Designing a minibinder against an AbrB family protein from Granulicella

Our target is a looped-hinge helix DNA binding domain-containing protein of the AbrB family, from Granulicella, and our sequence may be just one domain of it. The site spans helices and loops, with a mix of aromatic, aliphatic, polar and charged side chains.

Here is the target: METIKMGKRGTIVLPAKLRKQFGLEDGSLLNVDVVDGKISIRPAYAYEPEVWSDEERSYFILINSMTKEEWDRNLPDVLEMGIDPANIRGLSPSHRDTLPTEAEWDAHFRTAREKRSA

And here is our starting minibinder, 91 residues long: SVRVKVEIEYDEEEDEFSVLVLSRDPELVREIIFEVREVFDLPPEDVFEEAVDVLEEIGERRGVDEIEVTKFTTSGEVLGRAVLELPGASR

Structure prediction before any mutation:
Amino acid sequence: METIKMGKRGTIVLPAKLRKQFGLEDGSLLNVDVVDGKISIRPAYAYEPEVWSDEERSYFILINSMTKEEWDRNLPDVLEMGIDPANIRGLSPSHRDTLPTEAEWDAHFRTAREKRSA
Amino acid sequence: SVRVKVEIEYDEEEDEFSVLVLSRDPELVREIIFEVREVFDLPPEDVFEEAVDVLEEIGERRGVDEIEVTKFTTSGEVLGRAVLELPGASR
């Protein structure tokens, strides 16, 4: 158990042992909230709710491409990770061939916008 | 149970939204993206709440049990979060 003193404007200094134990460095973000009647201080992961492998991330990036142009824009990011799309489990090697062009997407699906303007 | 995660990214510099659907059901991914992107034409302050409403409608229609939607900036700051608990069909 370590005792710390609150300074001006509610500042506190986390003990070095705790910082090392949890891998905290200058600039690390922390979340502070109340859990079970206690002040909870946790590392803040700016955006990582789960861990995806590079293959899983590549799958989601590509399956979220709705047009051939979007696929072609996203593919370099996948290749930069060292992933060959042909080796991604659950993704058809011909998936790109099934996608519309951007022009087809815009022409075919424009009617959905009438819902918002009404 | 069927659970879907949806990530809505807001690029503050370009004032642009994008959506990523974390699902292995390609038809569901397409349906979500199609309807959610239409919401991005709204004023930025209305986009998240309307996206949540759209996701609720899709989830009820498609029998999804839970949808977690998070709005964040390109730098990773979380701007909003909703967890939609929807009745899933059971035998």

Every structure and binding outcome you will meet is computed rather than measured. Each design mutates the best binder so far, which I call the parent sequence.

1. We begin with S to G at position 23 and E to D at position 38. As far as predicted binding goes, the pair is detrimental. On the binder's first helix, the shorter D38 keeps the salt bridges to target R113 and R116 but stops packing against R113. Position 23 makes little contact either way. The pose also shifts, and we cannot separate the two effects.

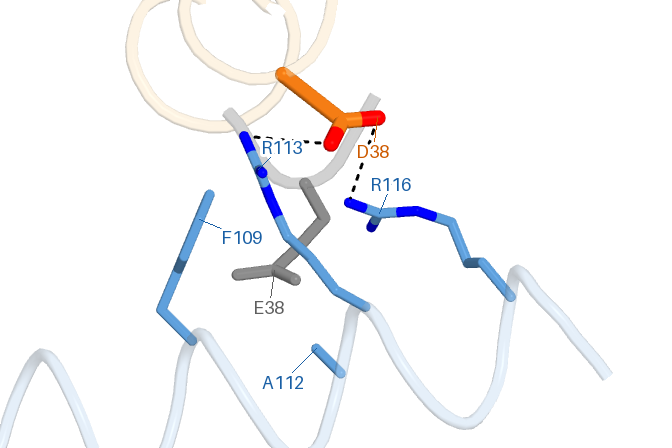
E to D at position 38, with the old side chain gray, the new one orange, and target F109, A112, R113 and R116 blue. Throughout, dashed lines are the polar contacts of just the one model drawn; the text goes by what most predictions agree on, which may be fewer bonds.

2. Still working from the start, we compare K to R at position 5 with the parent sequence, and computed binding is flat. On the first strand, arginine preserves the charge and the salt bridge to target E50, though it loses lysine's packing there and the pose moves.

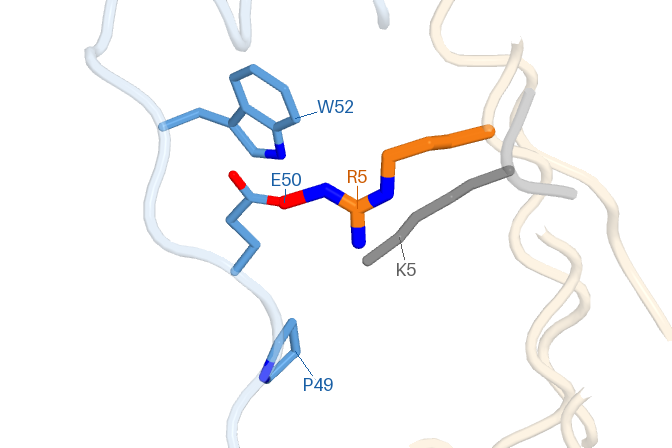
K to R at position 5, with target P49, E50 and W52.

3. A note on E to L at position 38: predicted binding goes up sharply. The salt bridges to target R113 and R116 disappear, and leucine nestles against target F109, A112 and R113. Next door, binder R37 gains contact with target W105 and F109. I infer that this patch, despite its arginines, rewards nonpolar packing more than charge pairing. This becomes the parent sequence.

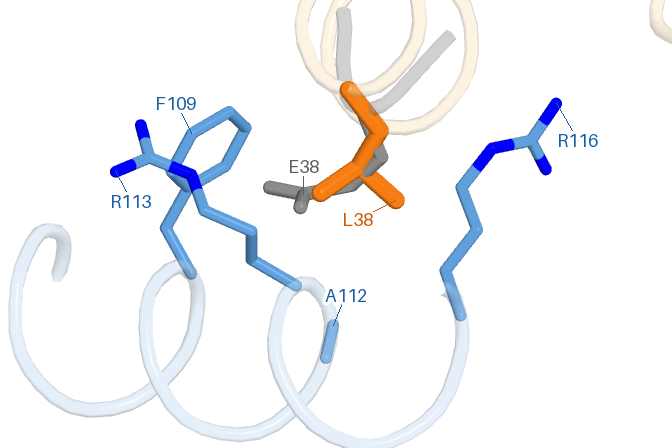
E to L at position 38, with target F109, A112, R113 and R116.

4. After E to I at position 50 and V to I at position 78, the binder is predicted to hold on about as tightly as the parent sequence. Its second helix loses packing and a salt bridge with target R116, while its loop residue I78 reaches target Y47. Loss and gain may cancel, or both may be small. We keep neither mutation.

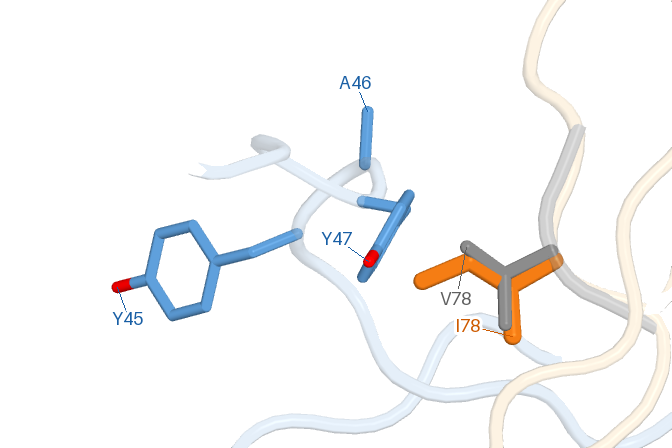
V to I at position 78, with the old binder laid onto the new pose, beside target Y45, A46 and Y47.

5. Next come E to D at position 7 and D to E at position 41. For modelled binding, they are neutral. Shortening binder residue 7 costs its hydrogen bond to target Y47. Lengthening residue 41 adds contact with target F109 and preserves the salt bridge to R113. The parent sequence stands.

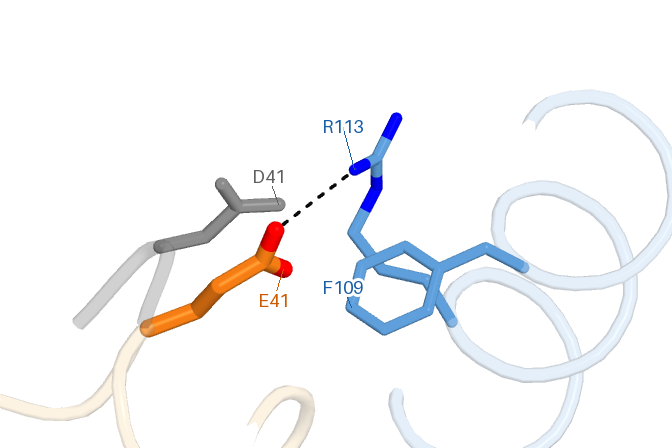
D to E at position 41, with target F109 and R113.

6. We compute L to M at position 20 with L to E at position 38, and the outcome is negative for binding. Methionine rests on target N64, as leucine does. Glutamate pairs with target R116 but gives up packing on A112 and R113, and binder R37 loses its aromatic contacts. Design 3 makes position 38 the likely cause, and we discard both mutations.

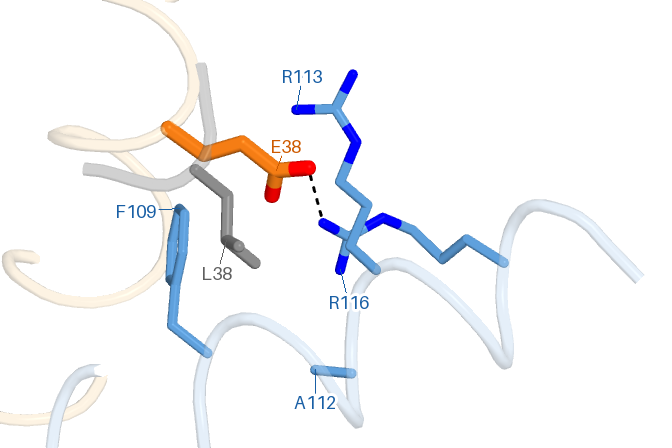
L to E at position 38, with target F109, A112, R113 and R116.

7. Now take L to F at position 20 and R to K at position 37: predicted binding goes up. From the binder's second strand, the ring covers target F60 and I61 as well as N64. Lysine loses arginine's salt bridge to target E70 but still lies against W105 and F109. The broader hydrophobic contact plausibly helps, although the mutations come together. Both enter the parent sequence.

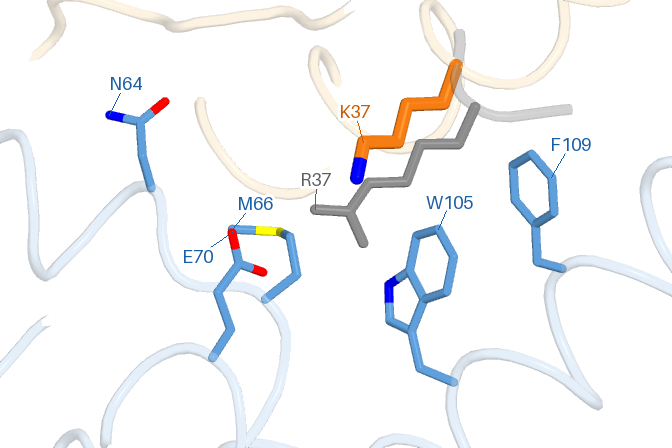
R to K at position 37, with target N64, M66, E70, W105 and F109.

8. After F to V at position 20, the binder is expected to hold on more loosely than the new parent sequence. Valine no longer reaches target F60 or I61 and only grazes N64. Being hydrophobic is apparently not enough here without reach, so phenylalanine stays.

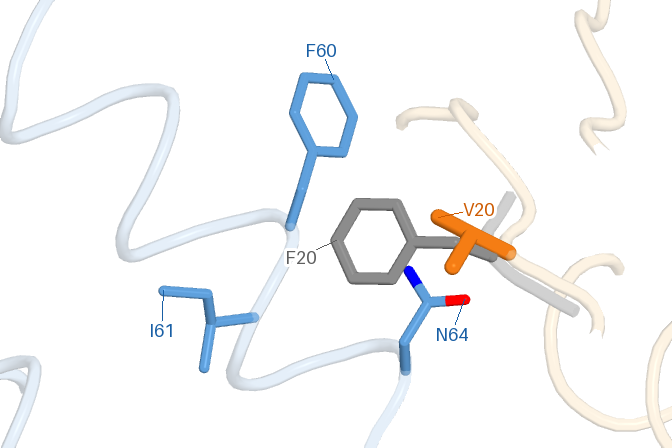
F to V at position 20, with target F60, I61 and N64.

9. As far as predicted binding goes, I to T at position 33 with D to S at position 41 is neutral. Threonine keeps target M66 but lets go of N64, and serine loses both packing and the salt bridge with target R113. Those contacts may be dispensable, or gains elsewhere, including a salt bridge from binder R24 to target E56, may compensate. Neither mutation is retained.

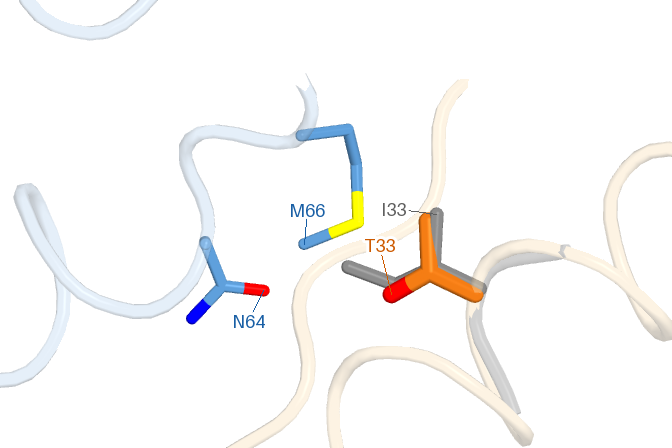
I to T at position 33, with target N64 and M66.

10. We set K to Y at position 5 and F to Y at position 34 against the parent sequence, and the computed outcome is strongly negative. Position 5 loses its packing and salt bridge with target E50. Binder Y34 still meets target W105 and F109, but no longer H108 or A112, perhaps because its hydroxyl fits poorly there. Either mutation could contribute, and we drop both.

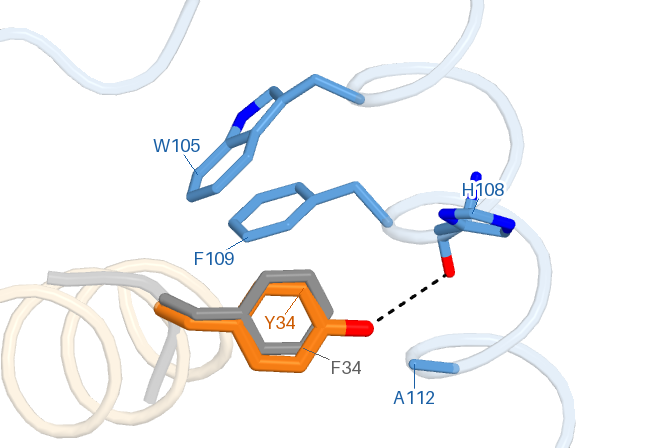
F to Y at position 34, with target W105, H108, F109 and A112.

11. Consider F to Q at position 34 alone: predicted binding goes down. Phenylalanine contacts target W105, H108, F109 and A112, whereas glutamine retains only W105. A flexible polar amide seems a poor substitute for a flat, nonpolar ring among these aromatics. We keep the ring.

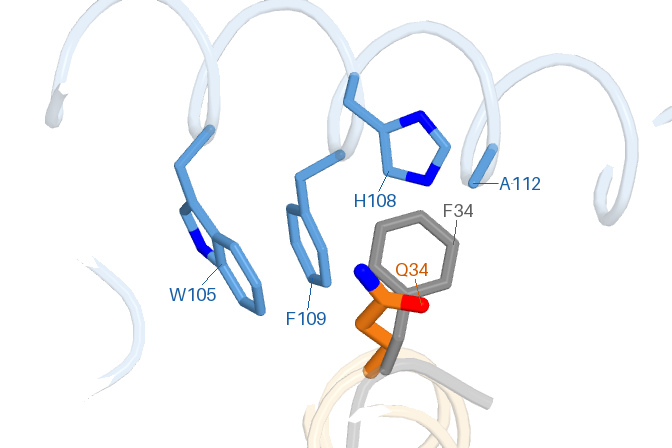
F to Q at position 34, with target W105, H108, F109 and A112.

12. After V to M at position 21 and S to D at position 23, the modelled binder holds on far more loosely than the parent sequence. Yet residue 21 keeps its backbone hydrogen bond to target N64, and residue 23 still only brushes target Y59, F60 and I63. Binder G76 does lose its backbone bond to target Y47, but the contacts do not explain so large a fall. We set the pair aside.

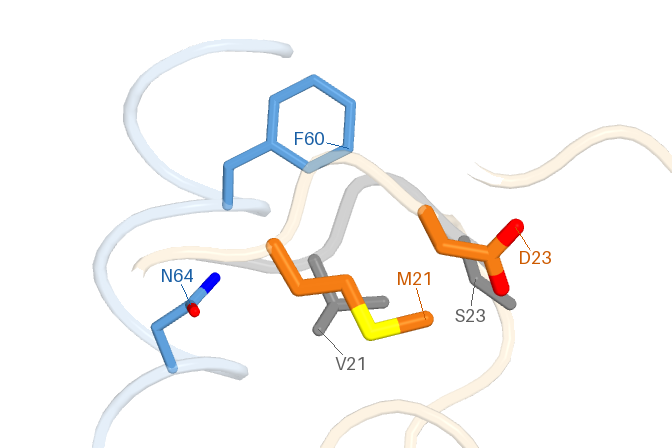
V to M at position 21 and S to D at position 23, with target F60 and N64.

13. Here we have E to Y at position 7 and F to P at position 34. For predicted binding, they are detrimental. Tyrosine loses the hydrogen bond and close packing with target Y47. Proline merely skims target F109, and the pose shifts. Proline may also distort the helix, since it lacks a backbone amide hydrogen. Neither mutation goes forward.

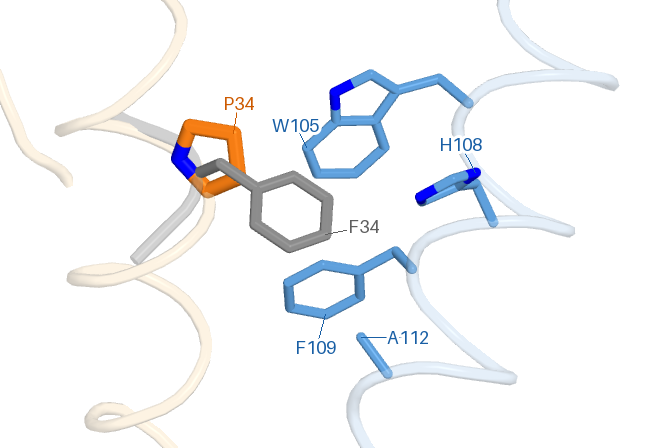
F to P at position 34, with target W105, H108, F109 and A112.

14. Computed against the parent sequence, R to Q at position 30 with F to N at position 72 comes out flat. Glutamine stays against target M66 but loses the hydrogen bond to T98. Target Y47 loses contact with binder positions 7, 70 and 72, which suggests some tolerance around that loop. The parent sequence is unchanged.

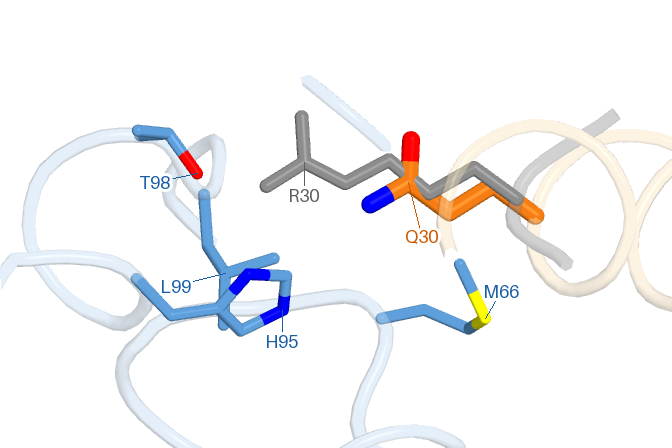
R to Q at position 30, with target M66, H95, T98 and L99.

15. A note on E to A at position 7 and K to A at position 37: predicted binding goes down. Binder A7 no longer reaches target Y47, and binder G76 loses its backbone bond there. Binder A37 keeps target F109 and gains a backbone hydrogen bond to R113, but loses W105. Lysine's long carbon chain may usefully cover that ring, though this pair cannot prove it. We keep neither alanine.

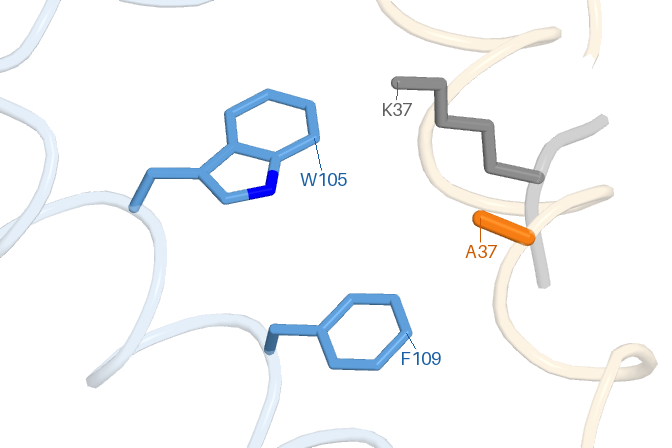
K to A at position 37, with target W105 and F109.

16. After F to Y at position 72, we expect the binder to hold on about as tightly as the parent sequence, which we retain. This third-strand residue loses steady contact with target Y47, and binder E7 stops packing there too. As in design 14, those contacts appear to matter little.

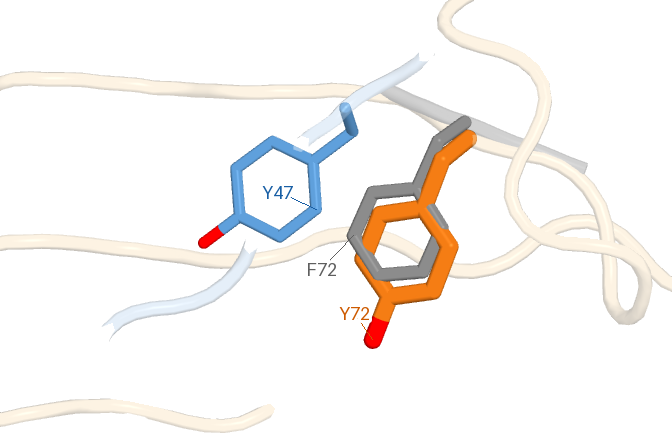
F to Y at position 72, with target Y47.

17. As far as computed binding goes, V to E at position 39 is neutral. Valine hardly meets target R116, while glutamate forms a salt bridge with it. The attraction may only repay the cost of pulling water away from the charges. Valine stays.

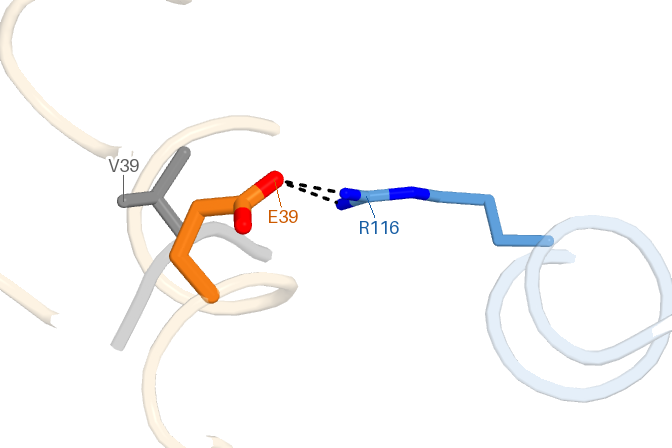
V to E at position 39, with target R116.

18. We compare F to E at position 20 with the parent sequence, and the computed outcome is negative. Glutamate abandons target F60 and I61 and scarcely reaches N64, while binder E7 and F72 lose target Y47. A carboxylate seems ill suited to the nonpolar surface that the ring covers, so we leave it out.

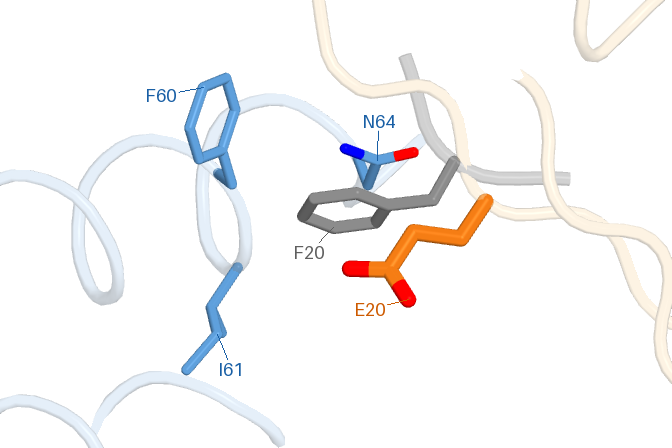
F to E at position 20, with target F60, I61 and N64.

The best binder overall is design 7, predicted to bind far better than the start, with a confidently modelled interface. It carries L to F at position 20, R to K at position 37 and E to L at position 38.

Its sequence is: SVRVKVEIEYDEEEDEFSVFVLSRDPELVREIIFEVKLVFDLPPEDVFEEAVDVLEEIGERRGVDEIEVTKFTTSGEVLGRAVLELPGASR

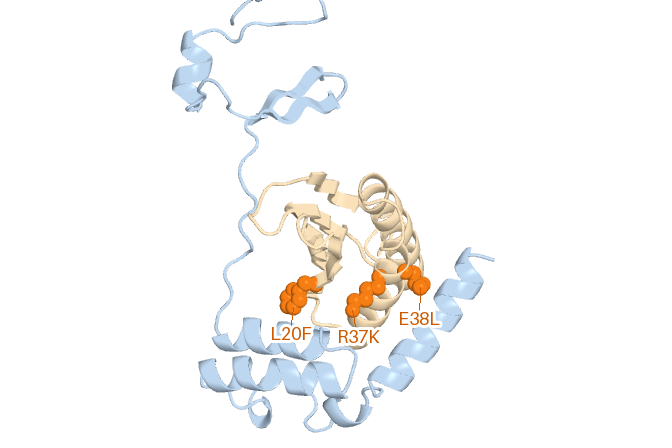
The whole final complex, with the target pale blue, the binder pale orange, and side chains that differ from the start as orange spheres.

So what does this target want? The predictions favor nonpolar coverage of two helical patches. For target F60, I61 and N64, they favor a large hydrophobic side chain, phenylalanine, at binder position 20. For target W105, H108, F109, A112 and R113, they favor phenylalanine at binder position 34 and leucine at 38, probably helped by a long side chain such as lysine or arginine at 37.

More tentatively, they favor a positive charge at binder position 5, facing target E50, and preserving binder V21, S23 and the backbone bond from G76 to target Y47. Binder positions 30, 33, 39, 41, 50, 72 and 78 tolerate the mutations tried, and an extra salt bridge need not help. Above all, the predictions argue against small or acidic residues at position 20, polar residues or proline at 34, and an acid at 38.